# Nanobody edits against a PepSY domain-containing protein

The target is a PepSY domain-containing protein from Thermaceae.

Target sequence: MLEVKEAVRIAMDYIQSLYSEKQLPELRLEEVELTPDNQFWEVTLSFVVREPTAYLSLGEAARTREYKVFRINAETGQVQSMKIRRF

Starting nanobody, numbered sequentially along the chain: QVQLQESGGGLEQPGGSLRLSCATSGVIGQIIERGWYRQAPGKQRELVATFILEGKKEYADFVEGRFTISRDNAKNTVYLQMNGLRPEDTAVYYCHAFILSGSNYPLTDYWGQGTQVTVSS

Here is the predicted structure of the unmutated complex.
């Protein structure tokens, strides 16, 4: 079974394969949890997104965070999904 | 630059106790794990106890409730309280931090110099 560090590294590699560094400002790890059945790691990463409409109101773009949840097979390290998490 | 300073090791009798301390400085980025590993002669370095995201605690199975990890955020210090010591606990204990850098996002392990714990047989 993958360790926490391995699951985090896999999620980081995956998101960086899809986005440039400029598209991932202030990338953070928010959560790492093993599913109750021990079959998957769920790794949550977040990064800043600038909202264009709020930019005009504040003189700078308003900053929000987008959250991506990675489901990673705990035995193989295969990324099963990457999904947006909303609150 | 990240620095980890361990203290508190030494010689103890079976059933005795030791408290290890690790002061952390120079962190730029996000601490993902911070805790303790150990390495006995001829063996691989192995996890003892760690904090994940400065919250959840994780212990190796061999700890069997004998060791407790704790921290003092005001001092940037992590502790390992080691009770019920056994000869097989004899090892060099390393402070460890796993950090996500805020720049180009490398994940890096940082290690202290280590502190010797010896439990007589």
């Amino acid at each position: 079974m993958l360790e926490v560090k391995e699951a985090v590294r896999i999620a980081m590699d995956y998101i960086q394969s899809l986005y440039s560094e400029k598209q991932l400002p202030e990338l953070r790890l928010e959560e790492v949890e093993l599913t109750p059945d021990n079959q998957f790691w769920e790794v949550t990463l977040s990064f800043v997104v600038r909202e264009p409409t709020a930019y005009l109101s504040l003189g700078e773009a308003a900053r929000t965070r987008e959250y991506k949840v990675f489901r990673i097979n705990a035995e193989t390290g295969q990324v099963q999904s990457m999904k947006i998490r909303r609150f | 630059q990240v620095q980890l300073q361990e203290s508190g090791g030494g010689l103890e009798q079976p059933g005795g106790s030791l408290r290890l301390s690790c002061a952390t400085s120079g962190v730029i980025g996000q601490i993902i794990e911070r805790g303790w590993y150990r390495q006995a002669p001829g063996k691989q370095r192995e996890l003892v106890a760690t904090f994940i995201l400065e919250g959840k605690k994780e212990y190796a199975d061999f700890v069997e409730g004998r060791f407790t990890i704790s921290r003092d955020n005001a001092k940037n210090t992590v502790y390992l309280q080691m009770n019920g010591l056994r000869p097989e606990d004899t090892a060099v204990y390393y402070c460890h931090a796993f950090i996500l850098s805020g720049s180009n996002y490398p994940l890096t392990d940082y290690w202290g110099q280590g502190t010797q714990v010896t439990v007589s047989s």

All structures and binding outcomes described here are computed, not measured.

## Hydrophobic packing on the target's strand and helix

The first variant puts valine in place of binder Ile32 (CDR1) and glutamate in place of Leu53 (CDR2). Both original residues rest on target Leu29, and Leu53 also meets Glu31. The edits are predicted to impair binding severely relative to the parent, the best design so far. No reliable pose emerges. Shortening one hydrophobic side chain and placing a negative charge near Glu31 could each be responsible.

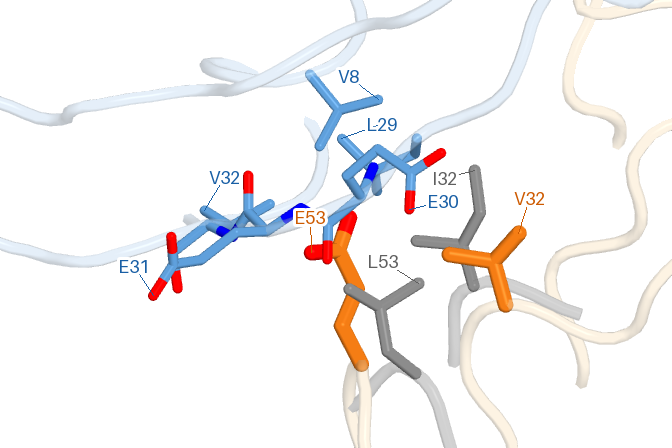
Valine at 32 and glutamate at 53, laid onto the parent's pose near target Leu29 and Glu31, with old side chains gray, new ones orange and target residues blue. Dashes in these pictures mark polar contacts in a single prediction; the text counts only contacts that most of the models share.

In CDR3, isoleucine goes in place of Leu100, which touches target Met12 and Arg28, and threonine in place of Asn104, whose backbone hydrogen-bonds to target Glu21. Predicted affinity stands far below the parent's. Ile100 keeps only Met12, and Thr104 hardly reaches Glu21. Both new side chains branch close to the backbone, which may constrain the loop.

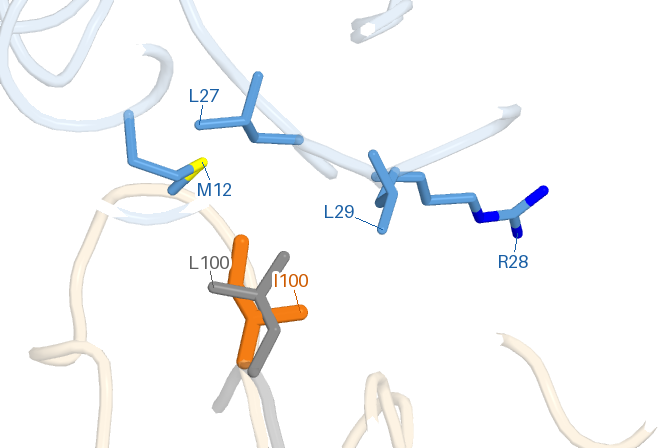
Isoleucine in place of Leu100, with target Met12 and Arg28.

The next variant has aspartate in place of binder Gln30 and leucine in place of Ile32. Both original residues contact target Leu29, with Gln30 also hydrogen-bonding to its backbone. The computed effect is strongly unfavorable, and the binder cannot be placed with confidence. The shorter aspartate may miss that bond, or leucine may fit poorly.

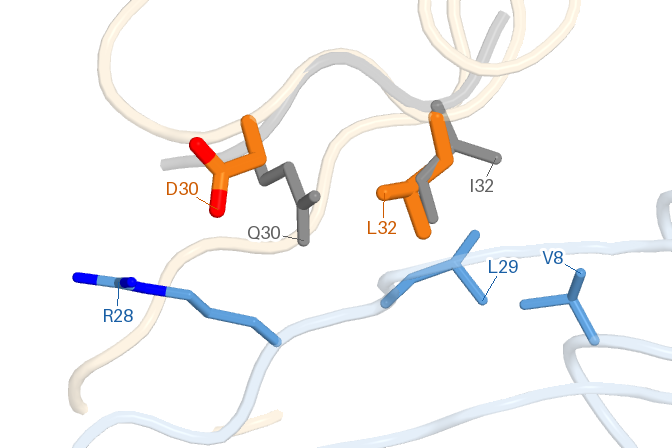
Aspartate at 30 and leucine at 32, with target Arg28 and Leu29.

Isoleucine in place of Leu53, over target Leu29 and Glu31, is paired with threonine in place of Asn104, beside Glu21. The modelled complex is likely much looser than the parent's. Ile53 retains both partners, but Thr104 again only grazes Glu21, and binder Tyr105 loses target Met12 and its bond to the Glu26 backbone. Threonine is thus a suspect, although it is never tested alone.

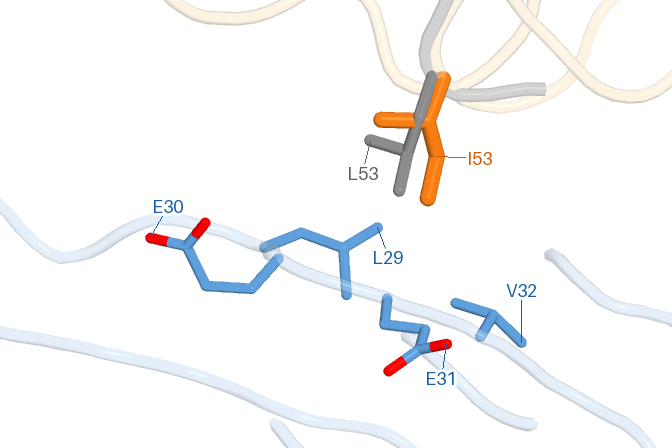
Isoleucine in place of Leu53, with target Leu29 and Glu31.

Isoleucine in place of Leu100, against target Met12 and Arg28, now comes with arginine in place of Tyr105. The tyrosine lies against target Met12, Leu24 and Leu27 and hydrogen-bonds to the backbone of Leu24, Glu26 and Leu27. These edits are predicted to impair binding. Ile100 again loses Arg28, and Arg105 finds no stable partner, perhaps because its charge suits the leucine patch poorly.

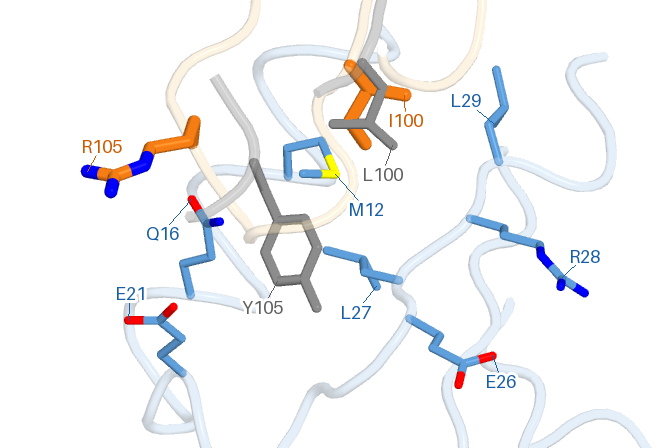
Isoleucine at 100 and arginine at 105, with target Met12, Glu26, Leu27 and Arg28.

Another variant has tryptophan in place of both Phe98, which touches target Lys5, and Leu100, which touches Met12 and Arg28. Expected affinity falls far below the parent's, and no dependable pose is found. The two large rings may be too bulky to sit against the helix.

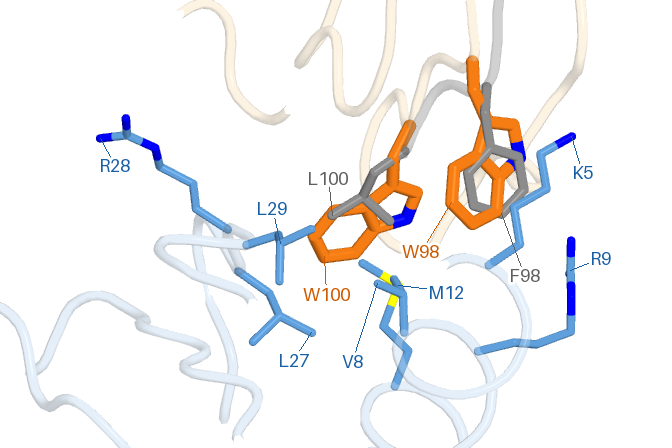
Tryptophan at 98 and 100, with target Lys5, Met12 and Arg28.

## Polar contacts and the strand edge

Tyrosine goes in place of binder His96, which only brushes target Lys5, and histidine in place of Asn104, bonded through its backbone to Glu21. The predicted effect is about neutral, so the parent is retained. Tyr96 stays peripheral, while His104 keeps the backbone bond and adds side-chain bonding and packing with Glu21. Binder Asp109 loses its salt bridge to Lys5, which may offset the gain.

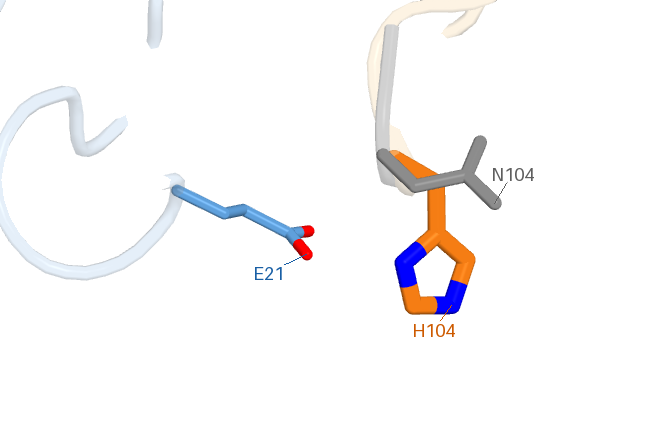
Histidine in place of Asn104, with target Glu21.

In CDR2, phenylalanine goes in place of Leu53, over target Leu29 and Glu31, and arginine in place of Lys56, which forms a salt bridge with target Glu33. The complex is predicted to be much looser, and its pose is uncertain. An aromatic ring may crowd the strand, though this pair cannot establish that.

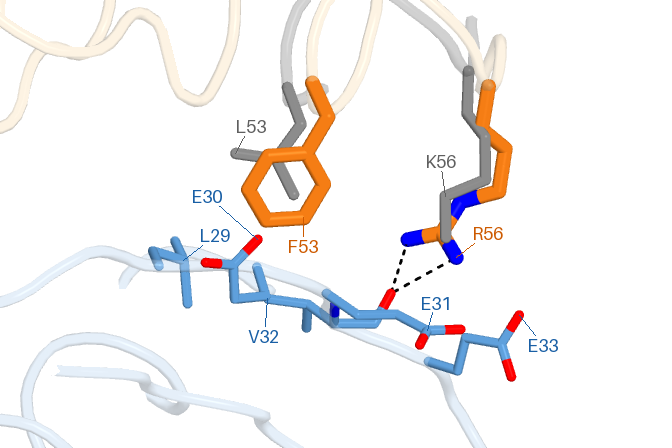
Phenylalanine at 53 and arginine at 56, with target Leu29, Glu31 and Glu33.

Arginine in place of Lys56, the partner of target Glu33, is next combined with methionine in place of the binder's own Glu33, which leans on target Lys5. The edits boost predicted binding, and this variant becomes the parent. Met33 still meets Lys5, plausibly suiting its aliphatic stem, and Arg56 trades the salt bridge for a hydrogen bond to the backbone of target Val32. Binder Tyr105 also gains contact with Glu21. Neither edit can be credited alone, but arginine's tolerance here points to Phe53 as the earlier liability.

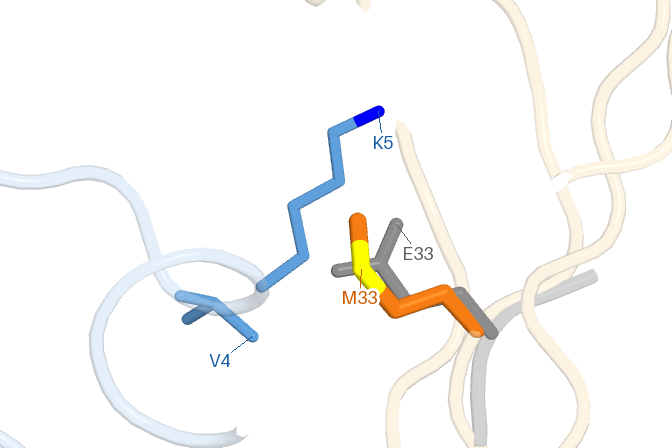
Methionine in place of binder Glu33, with target Val4 and Lys5.

Valine goes in place of Leu53, on target Leu29 and Glu31, and glycine in place of Ser103, at the fringe of target Glu21. Computed affinity stands below the new parent's. Val53 no longer reaches Glu31, Gly103 remains marginal, and binder Leu100 loses Arg28. Valine may be too short, and glycine may loosen CDR3.

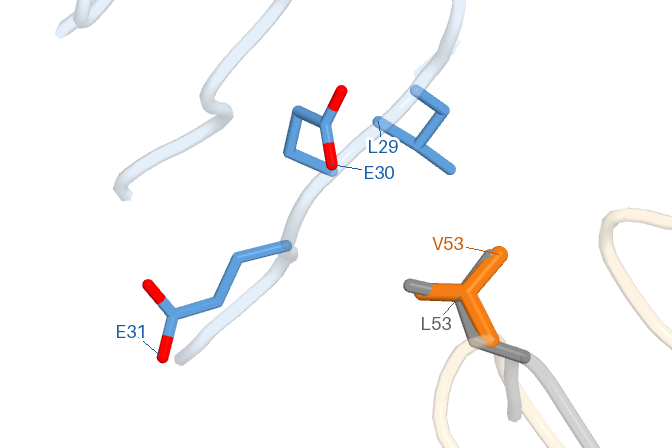
Valine in place of Leu53, with target Leu29 and Glu31.

## CDR3 along the helix

The next variant has phenylalanine in place of Tyr105 and glutamate in place of Asp109. In this parent, Tyr105 touches target Glu21, Leu24 and Leu27 and bonds to the backbone of Leu24 and Glu26, while Asp109 pairs with Lys5. The predicted effect is favorable, and both edits are carried forward. Phe105 keeps the packing without the hydrogen bonds, suggesting that the hydroxyl is dispensable. The longer Glu109 adds packing to the Lys5 salt bridge, and binder Ile32 gains target Val8.

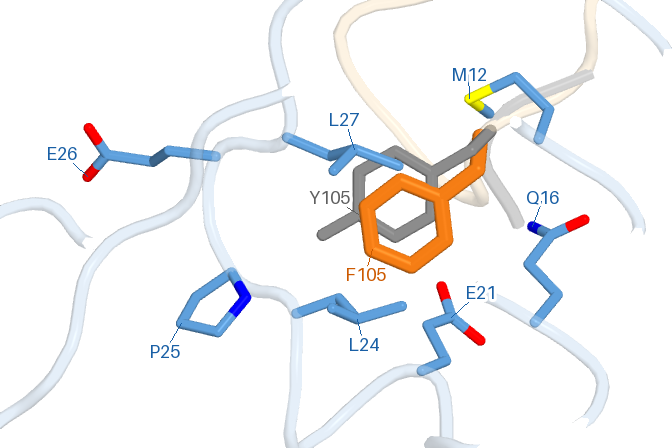
Phenylalanine in place of Tyr105, with target Glu21, Leu24, Glu26 and Leu27.

Tyrosine goes in place of Leu100, now resting on target Arg28, and aspartate in place of Glu109, paired with Lys5. The modelled complex is likely looser than the parent's. Asp109 preserves the Lys5 contacts and binder Ser103 gains a bond to Glu21, but Tyr100 shifts to Met12 and Phe105 loses Glu21, Leu24 and Leu27. The added ring may displace the tip of CDR3.

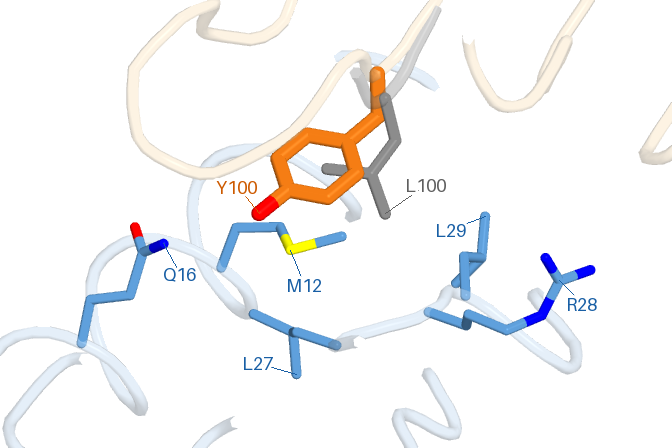
Tyrosine in place of Leu100, with target Met12, Leu27 and Arg28.

Valine in place of Phe98, which now covers target Lys5, Val8 and Arg9, accompanies phenylalanine in place of Leu100, on Arg28. These edits sharply impair predicted binding. Phe100 settles on Met12 and Leu27, Val98 makes no lasting contact, and binder Ile32 loses Val8. Valine is probably too small to span the helix surface.

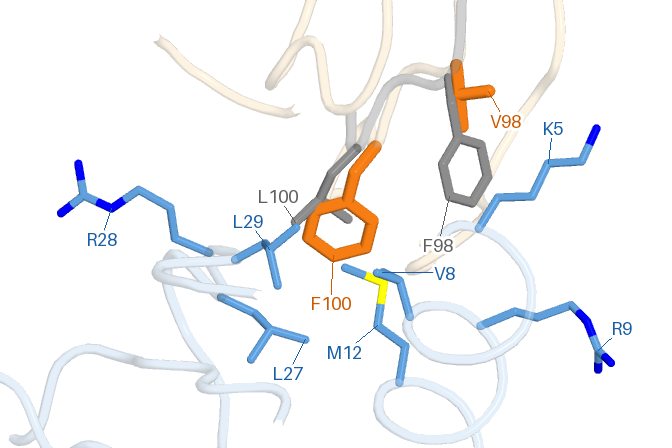
Valine at 98 and phenylalanine at 100, with target Lys5, Val8, Arg9, Met12 and Leu27.

## The CDR3 tip and the target surface around Glu21

This variant has histidine in place of Asn104, valine in place of Phe105 and aspartate in place of Glu109. In the parent, Asn104 bonds to target Glu21, Phe105 covers Glu21, Leu24 and Leu27, and Glu109 pairs with Lys5. Predicted affinity stands above the parent's, and all three edits are kept.

The tip rearranges: His104 lies against target Gln16, Ser20 and Glu21 and hydrogen-bonds with Gln16 and the Tyr19 backbone. Val105 only skims Gln16, and binder Ser103 takes over Leu24 and Leu27. Asp109 bridges both Lys5 and Arg9, although contacts with target Glu3, Val4 and Val8 are lost elsewhere. Since histidine brought no net gain in the variant that retained Tyr105, the smaller valine may give it room.

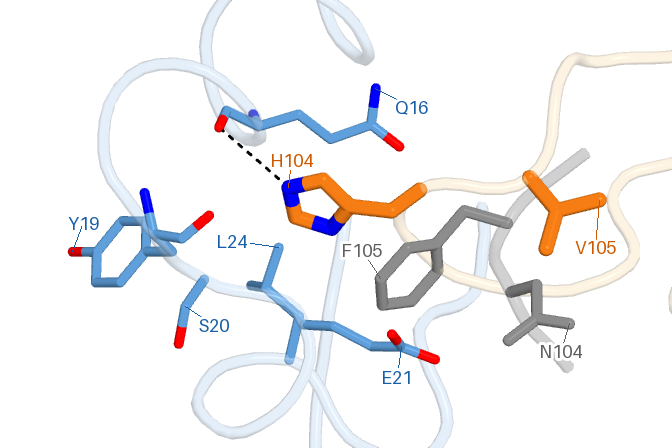
Histidine at 104 and valine at 105, with the old binder laid onto the new pose near target Gln16, Tyr19, Ser20, Glu21 and Leu24.

Asparagine then goes in place of His104, which spans target Gln16, Tyr19, Ser20 and Glu21, and phenylalanine in place of Val105, at the edge of Gln16. The computed effect is unfavorable. Asn104 scarcely meets Glu21, Phe105 has no stable partner, and Ser103 leaves both leucines. Because Asp109 is unchanged, the comparison supports His104 and Val105 as a pair, without separating them.

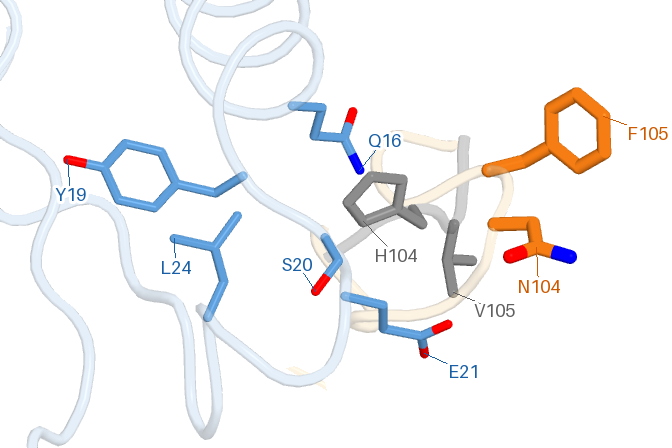
Asparagine at 104 and phenylalanine at 105, with target Gln16, Tyr19, Ser20 and Glu21.

Arginine goes in place of both Gly55, which has no regular target contact, and Ser103, which rests on target Leu24 and Leu27. The complex is predicted to be looser than the parent's. Arg55 bonds to the backbone of target Glu30, and both it and Arg56 form salt bridges with Glu31. However, Arg103 moves from the leucines to Glu21, and His104 loses Gln16. Disruption of the tip appears to outweigh the added charge pairing.

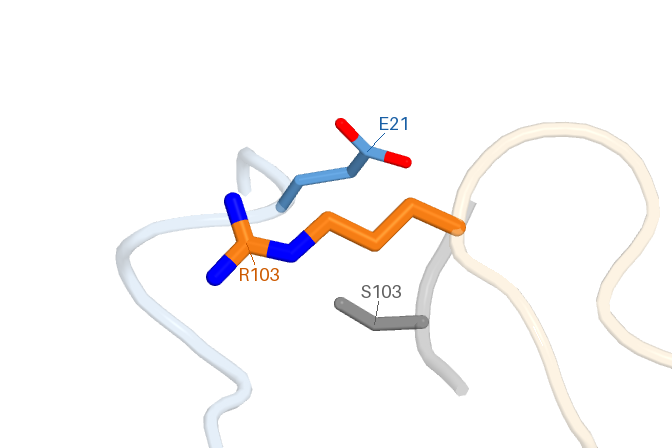
Arginine in place of Ser103, with the old binder laid onto the new pose near target Glu21.

## What the target wants from a binder

The best design differs from the start by Met33, Arg56, His104 and Val105. It has a confidently modelled interface and is predicted to bind far better.

Final sequence: QVQLQESGGGLEQPGGSLRLSCATSGVIGQIIMRGWYRQAPGKQRELVATFILEGRKEYADFVEGRFTISRDNAKNTVYLQMNGLRPEDTAVYYCHAFILSGSHVPLTDYWGQGTQVTVSS

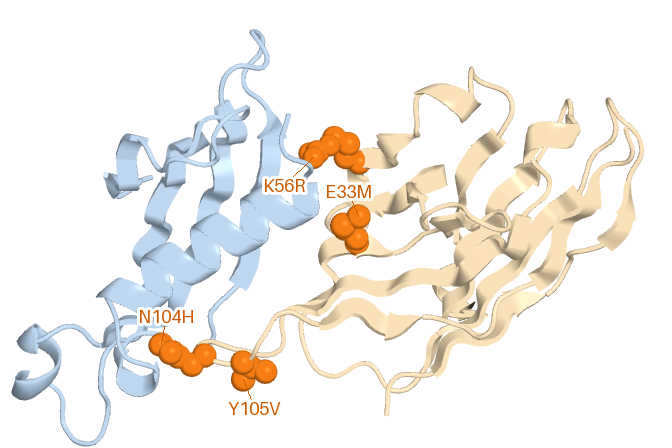
The whole final complex, with the target pale blue, the binder pale orange and side chains that differ from the start as orange spheres.

Along the target strand, the predictions favor medium-sized aliphatic side chains, binder Ile32 and Leu53, over Leu29, with Gln30 and Arg56 bonding to the strand backbone. On the helix, they favor Met33 against Lys5, Phe98 and Leu107 across Val8 and Arg9, Leu100 on Met12, and an acid at 109 to meet the positive charges. At the CDR3 tip, they favor a small Ser103 against target Leu24 and Leu27, and His104, paired with Val105, reaching Gln16, Tyr19, Ser20 and Glu21.

The predictions discourage altering binder Gln30, Ile32, Leu53 or Phe98, placing isoleucine or aromatics at 100, and using threonine at 104 or arginine at 103 or 105. These edits were all tested in combinations, so the case against any single one remains an inference.